# Editing a minibinder against a Desulfovibrionaceae exonuclease

The target was an exonuclease from Desulfovibrionaceae.

Target sequence: MPPTENIFIPALPETAVALDFETSDTYPDSACALGMARIEGGRITDTLYTLIRPPRPRVCFTEIHGLTWSMLRDSPCFADLWPDFSAFMSGADYLVAHNASFDRRVLRGCCRAADIATPDIPFLCTVSGSRRGFRLRRNRLNDVCAHLGIALDHHKADSDALACAKIYLHLRRMGLAPDQMRLK

Starting minibinder: SKILEDIMNSGDEDAKELFKDIMKDLAEEFKKKYGGDVSDIIKKIEDLDDDSEDFFDLLDAFFKLIHENEGPDNEEYKELLDAYYYLRK

A model of the two together, with the target as the first chain:
């Protein structure tokens, strides 16, 4: 079934920000890209994408996400970008991610490394949502997107965050409540 | 890439079990090569819910141990890293 974004969509009451991190290594503070998509009134209203200079020059996952140290070394670090991230998240009732335990760990790790208090905004998980809302054998981002007909350039943080936002909206329109996706 | 391809094509539960089996095999290889008792880490691997932050904490500790003893260029280690990256999403 192809995805549709109806222009006429009943307003949802919550504000949410879908997000996706790419990381340079396995440590939680190694964010090297962040994509975000802001959802207000049941609509995607804004997006943000940036590279982030990770704390160490070793980049383990270039063949997957395409990012190299030469691309990252001159980018701002997480601490430098935090005012922009904090502003983008401002007023959100939820942060949303596909397999949200991973992204919450990265957010907490980066905030801790920067001596920043992690925002007190709960996470919702679209893996949990897709398991409840769809009968799929696989619920990874690309599998759910293929099921819903959502275009995806996987392992690109902007594309992945936007895809997560679209999955979230689909689940909400099917009647799945945010608390049914809440990461504990 | 064979490990990565198998994980990517498996259902959610099968991919979790395959990854756990690979981690247990590596833990046994570490015991053979460096000595020590790996039974506690193997039990933790078997009991993990891979949707939890505890799963990622265990992976971080395990990859740190591999890195400290084998170095970052070990090819078997690299295949496991790639599988981990795909499993997170």
């Amino acid at each position: 079934m192809p995805p549709t974004e109806n222009i006429f969509i009943p307003a949802l009451p919550e504000t949410a920000v879908a997000l996706d991190f790419e990381t340079s290594d396995t440590y939680p503070d190694s964010a090297c890209a962040l994509g975000m998509a802001r959802i207000e009134g049941g609509r995607i209203t804004d997006t943000l994408y940036t590279l982030i200079r990770p704390p160490r020059p070793r980049v383990c996952f270039t063949e997957i996400h395409g990012l190299t140290w030469s691309m990252l070394r001159d980018s701002p670090c997480f601490a430098d970008l935090w005012p922009d991230f904090s502003a983008f998240m401002s007023g959100a009732d939820y942060l949303v991610a596909h397999n949200a335990s991973f992204d919450r760990r990265v957010l907490r790790g980066c905030c801790r490394a920067a001596d920043i208090a992690t925002p007190d905004i709960p996470f919702l998980c679209t893996v949990s949502g897709s398991r409840r809302g769809f009968r799929l054998r696989r619920n990874r981002l690309n599998d759910v997107c293929a099921h819903l007909g959502i275009a995806l350039d996987h392992h690109k943080a902007d594309s992945d965050a936007l895809a997560c936002a679209k999955i979230y909206l689909h689940l909400r329109r099917m009647g799945l409540a945010p608390d049914q996706m809440r990461l504990k | 890439s064979k490990i990565l391809e198998d994980i990517m094509n498996s259902g959610d539960e099968d991919a979790k079990e395959l990854f756990k089996d690979i981690m247990k095999d590596l833990a046994e290889e570490f015991k053979k090569k460096y000595g020590g008792d790996v039974s506690d880490i193997i039990k933790k691997i078997e009991d993990l819910d891979d949707d939890s932050e505890d799963f990622f904490d265990l992976l971080d500790a395990f990859f740190k141990l591999i890195h400290e003893n084998e170095g970052p260029d070990n090819e078997e280690y690299k295949e496991l890293l790639d599988a981990y990256y795909y499993l997170r999403k």

Every structure and outcome described here came from a model's prediction, and none from an experiment.

1. The first round combined N9L, D60Y and Y85F, and the design ranked far worse than the start. Binder Asn9 had hydrogen-bonded through its backbone to target Arg137 and Arg138, Asp60 had rested on target Tyr27, and Tyr85 had hydrogen-bonded to target Glu22 and the Thr23 backbone. Losing the tyrosine hydroxyl may have mattered, but the variant could not be placed reliably on the target, and no single edit could be blamed.

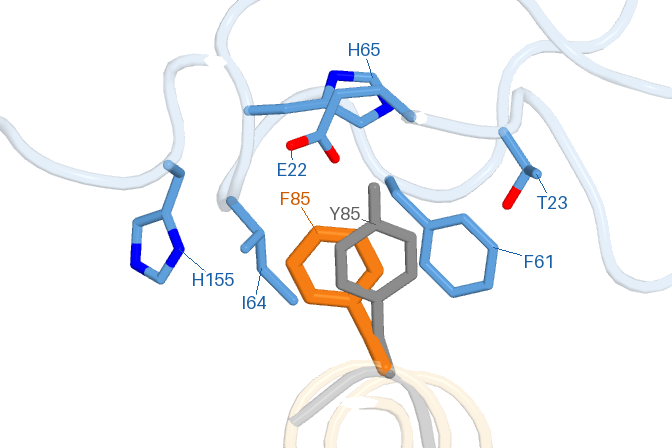
Y85F beside target Glu22, Thr23, Phe61 and His65, with the old side chain gray, the new one orange and target residues blue. These views use one predicted model apiece and draw its polar contacts as dashes; only those that persist from model to model count as bonds in the text.

2. Predicted affinity fell when the starting design received E53K, D60Q and L81D. Binder Glu53 had formed salt bridges with target Arg104 and Arg108, which a lysine would probably repel. Binder Leu81 had lain against target Phe61, a poor partner for aspartate, while D60Q altered the residue beside target Tyr27. No dependable binding arrangement emerged, so the new contacts were unknown.

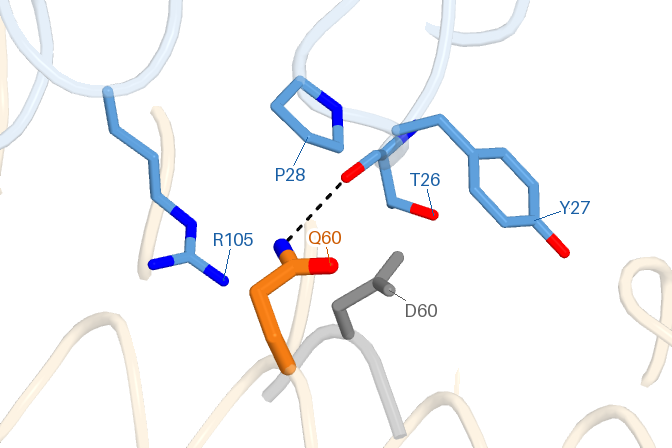
D60Q near target Thr26, Tyr27, Pro28 and Arg105.

3. Together, L81P, Y84H and R88K were predicted to be harmful. Binder Pro81 lost the contact with target Phe61, whereas His84 kept target Thr26 and Phe61 and added Phe102. Binder Lys88 paired with target Asp20 and Glu22 but lacked the earlier hydrogen bonds to Thr23 and Asn99. The whole binder shifted, possibly because proline disturbed its fifth helix.

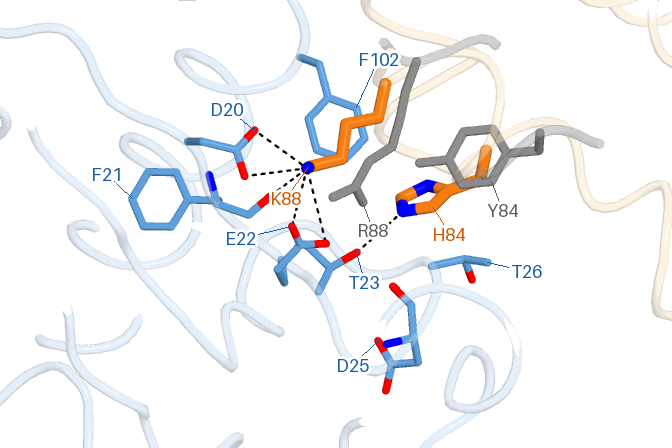
R88K and Y84H with target Asp20, Glu22, Thr26 and Phe102.

4. The single edit Y85N ranked worse than the start. Binder Asn85 still touched target Phe61 and Ile64, but no longer reached His65 or His155, and the hydrogen bonds to Glu22 and the Thr23 backbone disappeared. This site appeared to need the reach of tyrosine, whose ring offers a broad packing surface and carries a hydroxyl to distant partners.

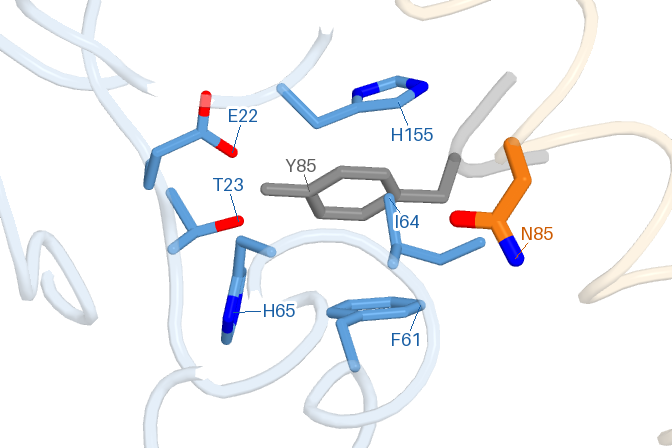
Y85N among target Glu22, Thr23, Phe61, Ile64, His65 and His155.

5. With D12W, E53S and Y77T, predicted affinity fell. Binder Asp12 had made salt bridges to target Arg131 and Arg140 and hydrogen bonds to Arg137 and Asn139; tryptophan merely leaned on target Asn99. Binder Ser53 gave up the bridges to target Arg104 and Arg108, and Thr77 lost a glancing contact with target Arg58. Removing two acids from an arginine-rich surface was a plausible cause.

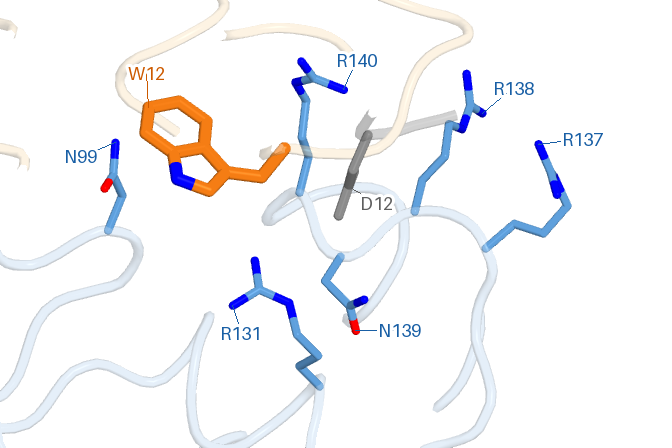
D12W with target Asn99, Arg131, Asn139 and Arg140.

6. On its own, D12S was predicted to be harmful. Of the aspartate's contacts, binder Ser12 retained only a hydrogen bond to the backbone of target Asn139. Binder Glu13 took up a salt bridge with target Arg131, but this evidently did not compensate. Being small and polar seemed insufficient here, probably because the surrounding arginines favored a negative charge.

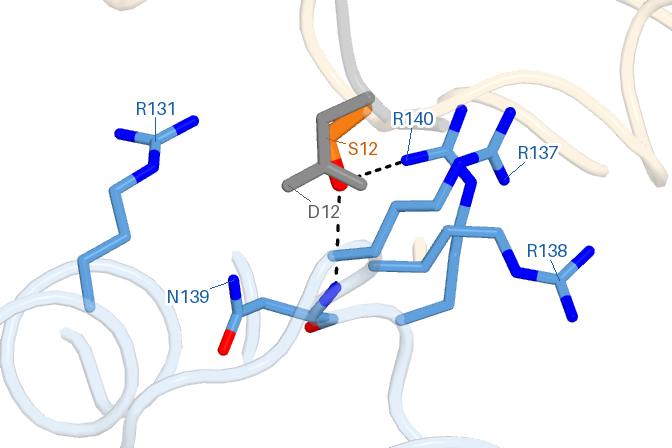
D12S beside target Arg131 and the loop from Arg137 to Arg140.

7. The pair M8E and R88I left predicted affinity about unchanged, and the start remained the running best. At binder position 8, a backbone hydrogen bond moved from target Arg140 to Arg138. Binder Ile88 lost the arginine's links to target Phe21, Glu22 and Thr23, while keeping its backbone bond to Asn99 and its packing against Phe102. The arginine's polar contacts thus looked dispensable, unless M8E had offset their loss.

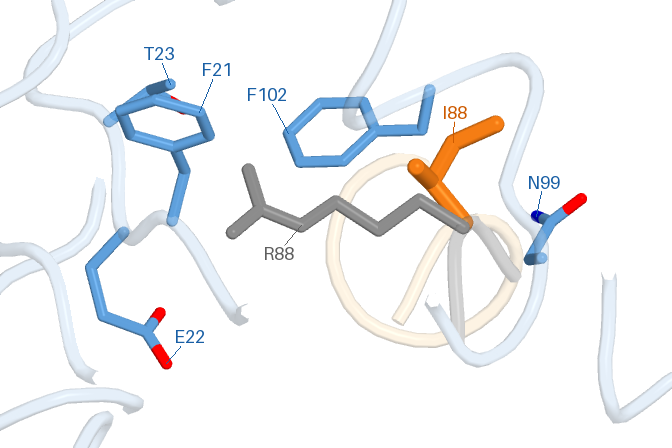
R88I with target Phe21, Glu22, Thr23, Asn99 and Phe102.

8. The single edit D60T ranked far better and became the running best. Binder Asp60 had only rested against target Tyr27. Threonine kept that contact and added hydrogen bonds to target Arg105 and the Thr26 backbone. Unlike a charged aspartate, its hydroxyl can both donate and accept a hydrogen bond, and its methyl group suits an aromatic neighbor, which probably explained the gain. Elsewhere, binder Leu87 came to lie against target Arg140.

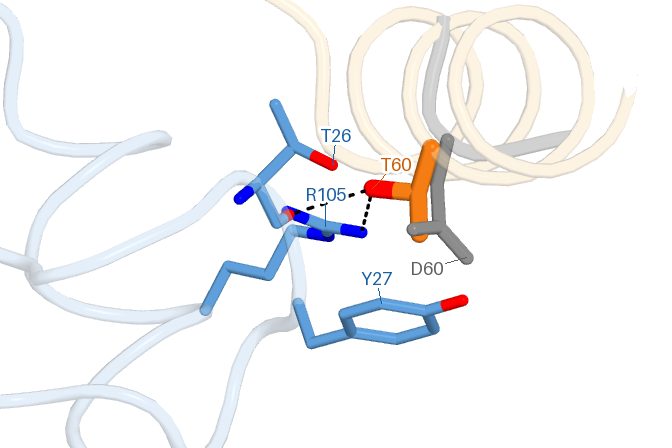
D60T with target Thr26, Tyr27 and Arg105.

9. Adding D82K and R88K was predicted to be harmless but brought no clear gain, so the running best stood. Binder Asp82 had sat near the like charge of target Glu63, and lysine turned that encounter into a salt bridge. Meanwhile, binder Lys88 lost the arginine's bridge to target Glu22 but kept Asn99 and Phe102. The two effects may have canceled, or both may have been small.

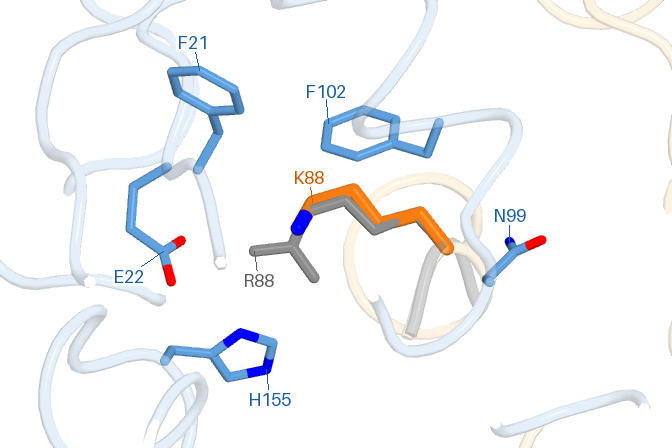
R88K near target Glu22, Asn99 and Phe102.

10. Predicted affinity fell sharply with Y84L and Y85E. Binder Tyr84 had covered target Thr26 and Phe61, while Tyr85 had nestled against target Phe61, Ile64 and His65 and hydrogen-bonded to Glu22 and Thr23. The variant yielded no trustworthy complex. Presumably, removing both rings cost packing, and binder Glu85 would also have faced the like charge of target Glu22.

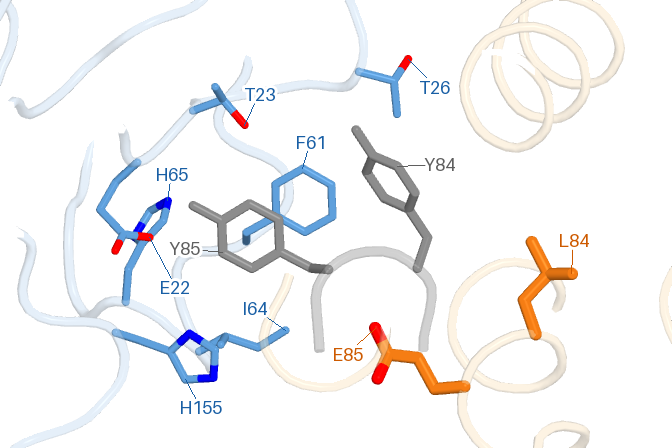
Y85E and Y84L laid onto the earlier design's pose, with target Glu22, Thr26, Phe61 and Ile64.

11. The design carrying D12L and F56L ranked far worse than the running best. Binder Leu12 traded the whole polar network around target Arg131, Asn139 and Arg140 for a contact with Val127. Binder Leu56 kept target Phe102 and Arg105 but let go of Ser101. In light of round 6, losing the aspartate probably contributed, although the smaller side chain at position 56 may have added to the damage.

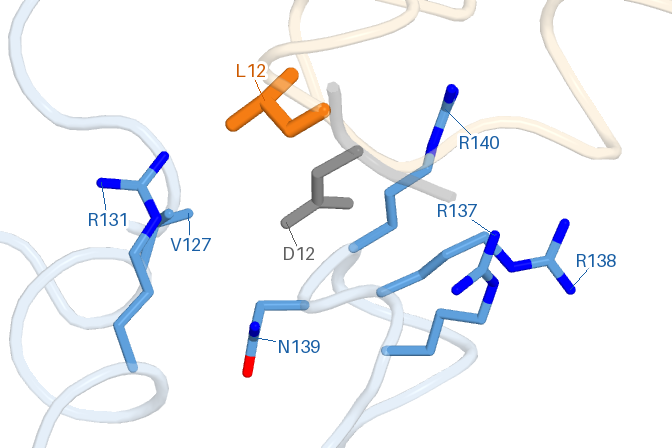
D12L with target Val127, Arg131, Asn139 and Arg140.

12. The edits I7F and F63R were predicted to be very harmful. Binder position 7 only grazed target Arg140, before and after. Binder Arg63 hydrogen-bonded to target Thr26, where phenylalanine had simply packed, and also reached Tyr27. However, binder Thr60 lost its own bond to the Thr26 backbone, and binder Phe56 lost its backbone bond to target Arg105. The arginine may have displaced interactions worth more than those it made.

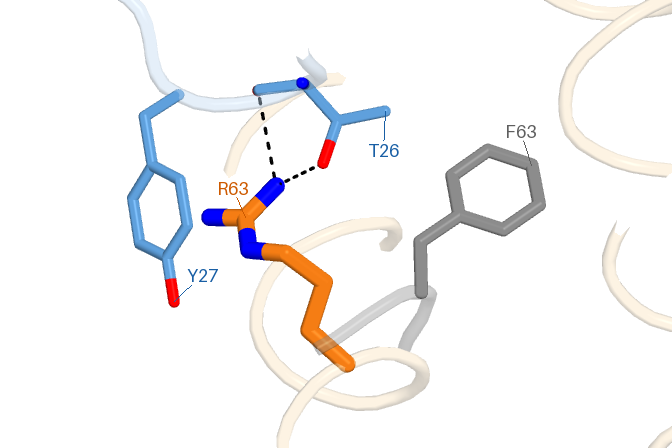
F63R beside target Thr26 and Tyr27.

13. After E53D, F63Y and L87W, predicted affinity fell. Binder Asp53 still touched target Ser101 but no longer bridged to Arg104 and Arg108, suggesting that the charge needed glutamate's extra methylene to reach them. Binder Tyr63 moved from target Thr26 to Tyr27 and Arg58, while Trp87 lay on target Arg140 as leucine had. The lost bridges offered the simplest explanation, though the edits were not separated.

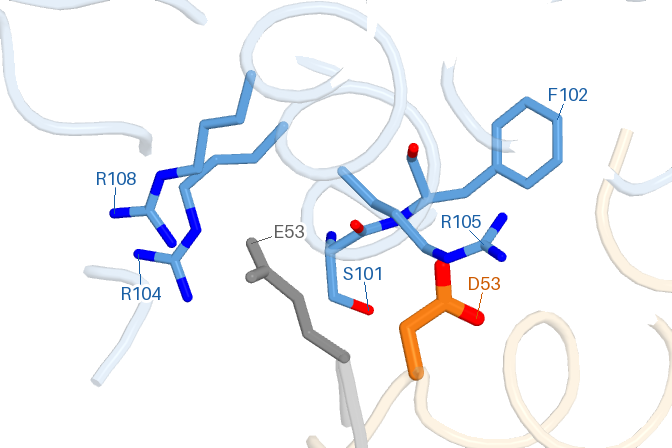
E53D near target Ser101, Arg104, Arg105 and Arg108.

14. The combination of D82K, Y86E and R88K ranked better, and all three edits entered the running best. Binder Glu86 preserved the tyrosine's packing against target Ile64 and His155 and added a hydrogen bond to that histidine. Binder Lys82 again paired with target Glu63, and Lys88 kept target Asn99 and Phe102. Because those two edits had been neutral in round 9, Y86E made the difference in this background, plausibly by offering the histidine a good hydrogen-bond acceptor.

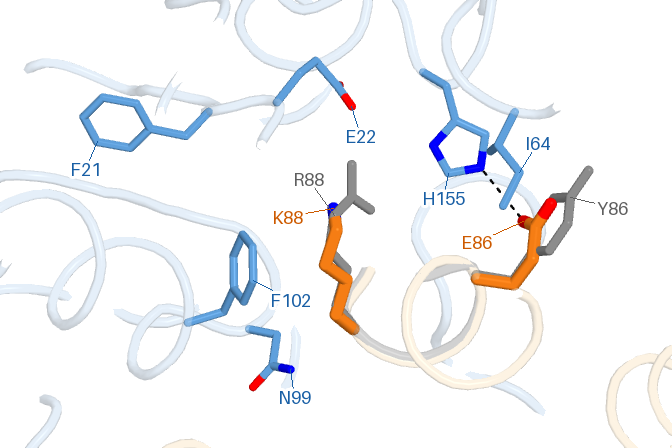
R88K and Y86E with target Ile64, Asn99, Phe102 and His155.

15. Predicted affinity fell steeply with L81A and E86P. Binder Ala81 still met target Phe61, though with a smaller side chain. Binder Pro86 kept target Ile64 but lost His155 altogether, including the newly gained hydrogen bond. Proline also lacks the backbone amide hydrogen that helps hold a helix together, so it may have strained the binder's fifth helix.

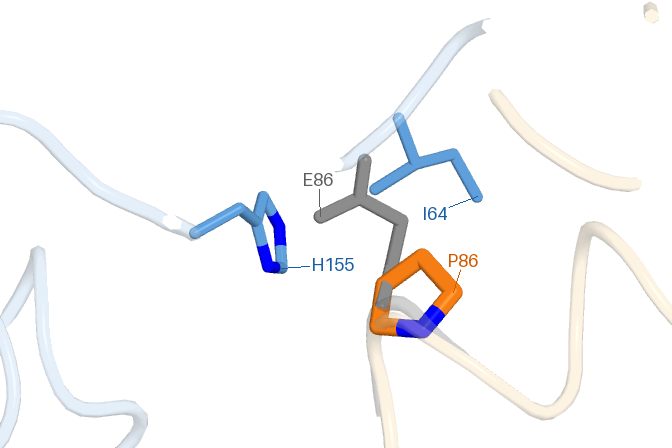
E86P beside target Ile64 and His155.

16. Together, D50A and K82F were predicted to be helpful, and both were carried forward. Binder Phe82 gave up the salt bridge to target Glu63 and instead packed across Phe61, Glu63 and Ile64, a largely hydrophobic patch that may have suited a ring better than a charge. Binder position 50, in a loop, made no lasting target contact in either form, but an indirect contribution could not be excluded.

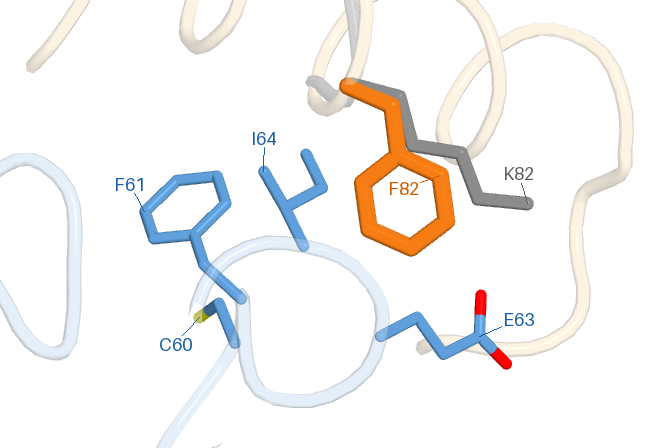
K82F with target Cys60, Phe61, Glu63 and Ile64.

17. The single edit G11S ranked worse and was not kept. Binder Gly11, in the loop just before Asp12, had only brushed target Arg137 and Arg138, whereas serine packed against Arg137. These contacts did not explain the decline. One possibility was that the turn required backbone angles that glycine adopts more easily.

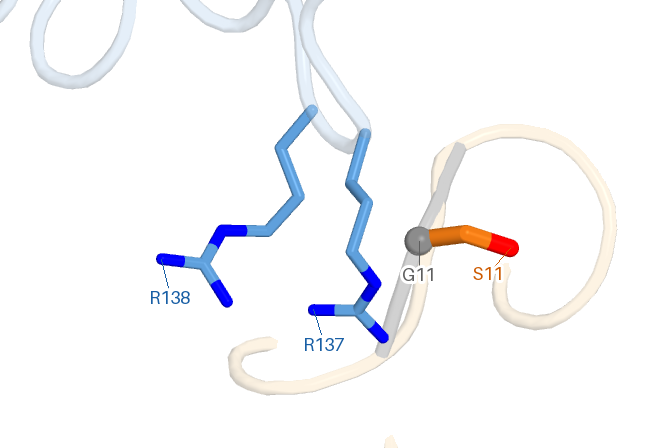
G11S beside target Arg137 and Arg138.

The best design overall came from round 16. It differed from the start by D50A, D60T, D82F, Y86E and R88K, ranked far better, and had a confidently predicted interface.

Final sequence: SKILEDIMNSGDEDAKELFKDIMKDLAEEFKKKYGGDVSDIIKKIEDLDADSEDFFDLLTAFFKLIHENEGPDNEEYKELLFAYYELKK

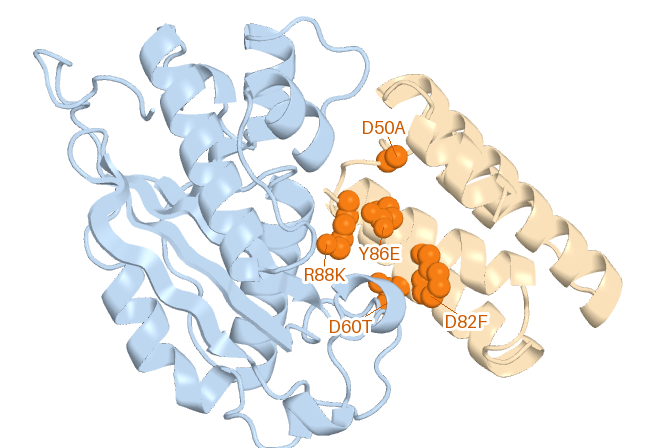
The final complex, with the target pale blue, the binder pale orange and side chains that differ from the start as orange spheres.

Opposite the target's arginines, the predictions favored acids with the appropriate reach: binder Asp12 beside target Arg131 and the loop around Asn139, and binder Glu53 beside target Arg104 and Arg108. The clearest gain came from a small hydroxyl-bearing side chain, binder Thr60, which linked target Thr26, Tyr27 and Arg105. Nearby, binder Phe56 and Phe63 supplied packing, although they were only ever replaced alongside other edits.

Around target Phe61 and Ile64, the favored designs presented hydrophobic and aromatic side chains from the binder's fifth helix: Leu81, Phe82, Tyr84 and Tyr85, the last also hydrogen-bonding to target Glu22. Binder Glu86 suited target His155, while binder position 88 appeared tolerant, with arginine, lysine and isoleucine all packing against target Phe102.

The predictions argued against replacing binder Gly11, Asp12 or Tyr85. On the less direct evidence of combined edits, they also disfavored shortening or removing the acid at binder position 53, placing arginine at 63, putting acids at 81 or 85, and introducing proline into the fifth helix.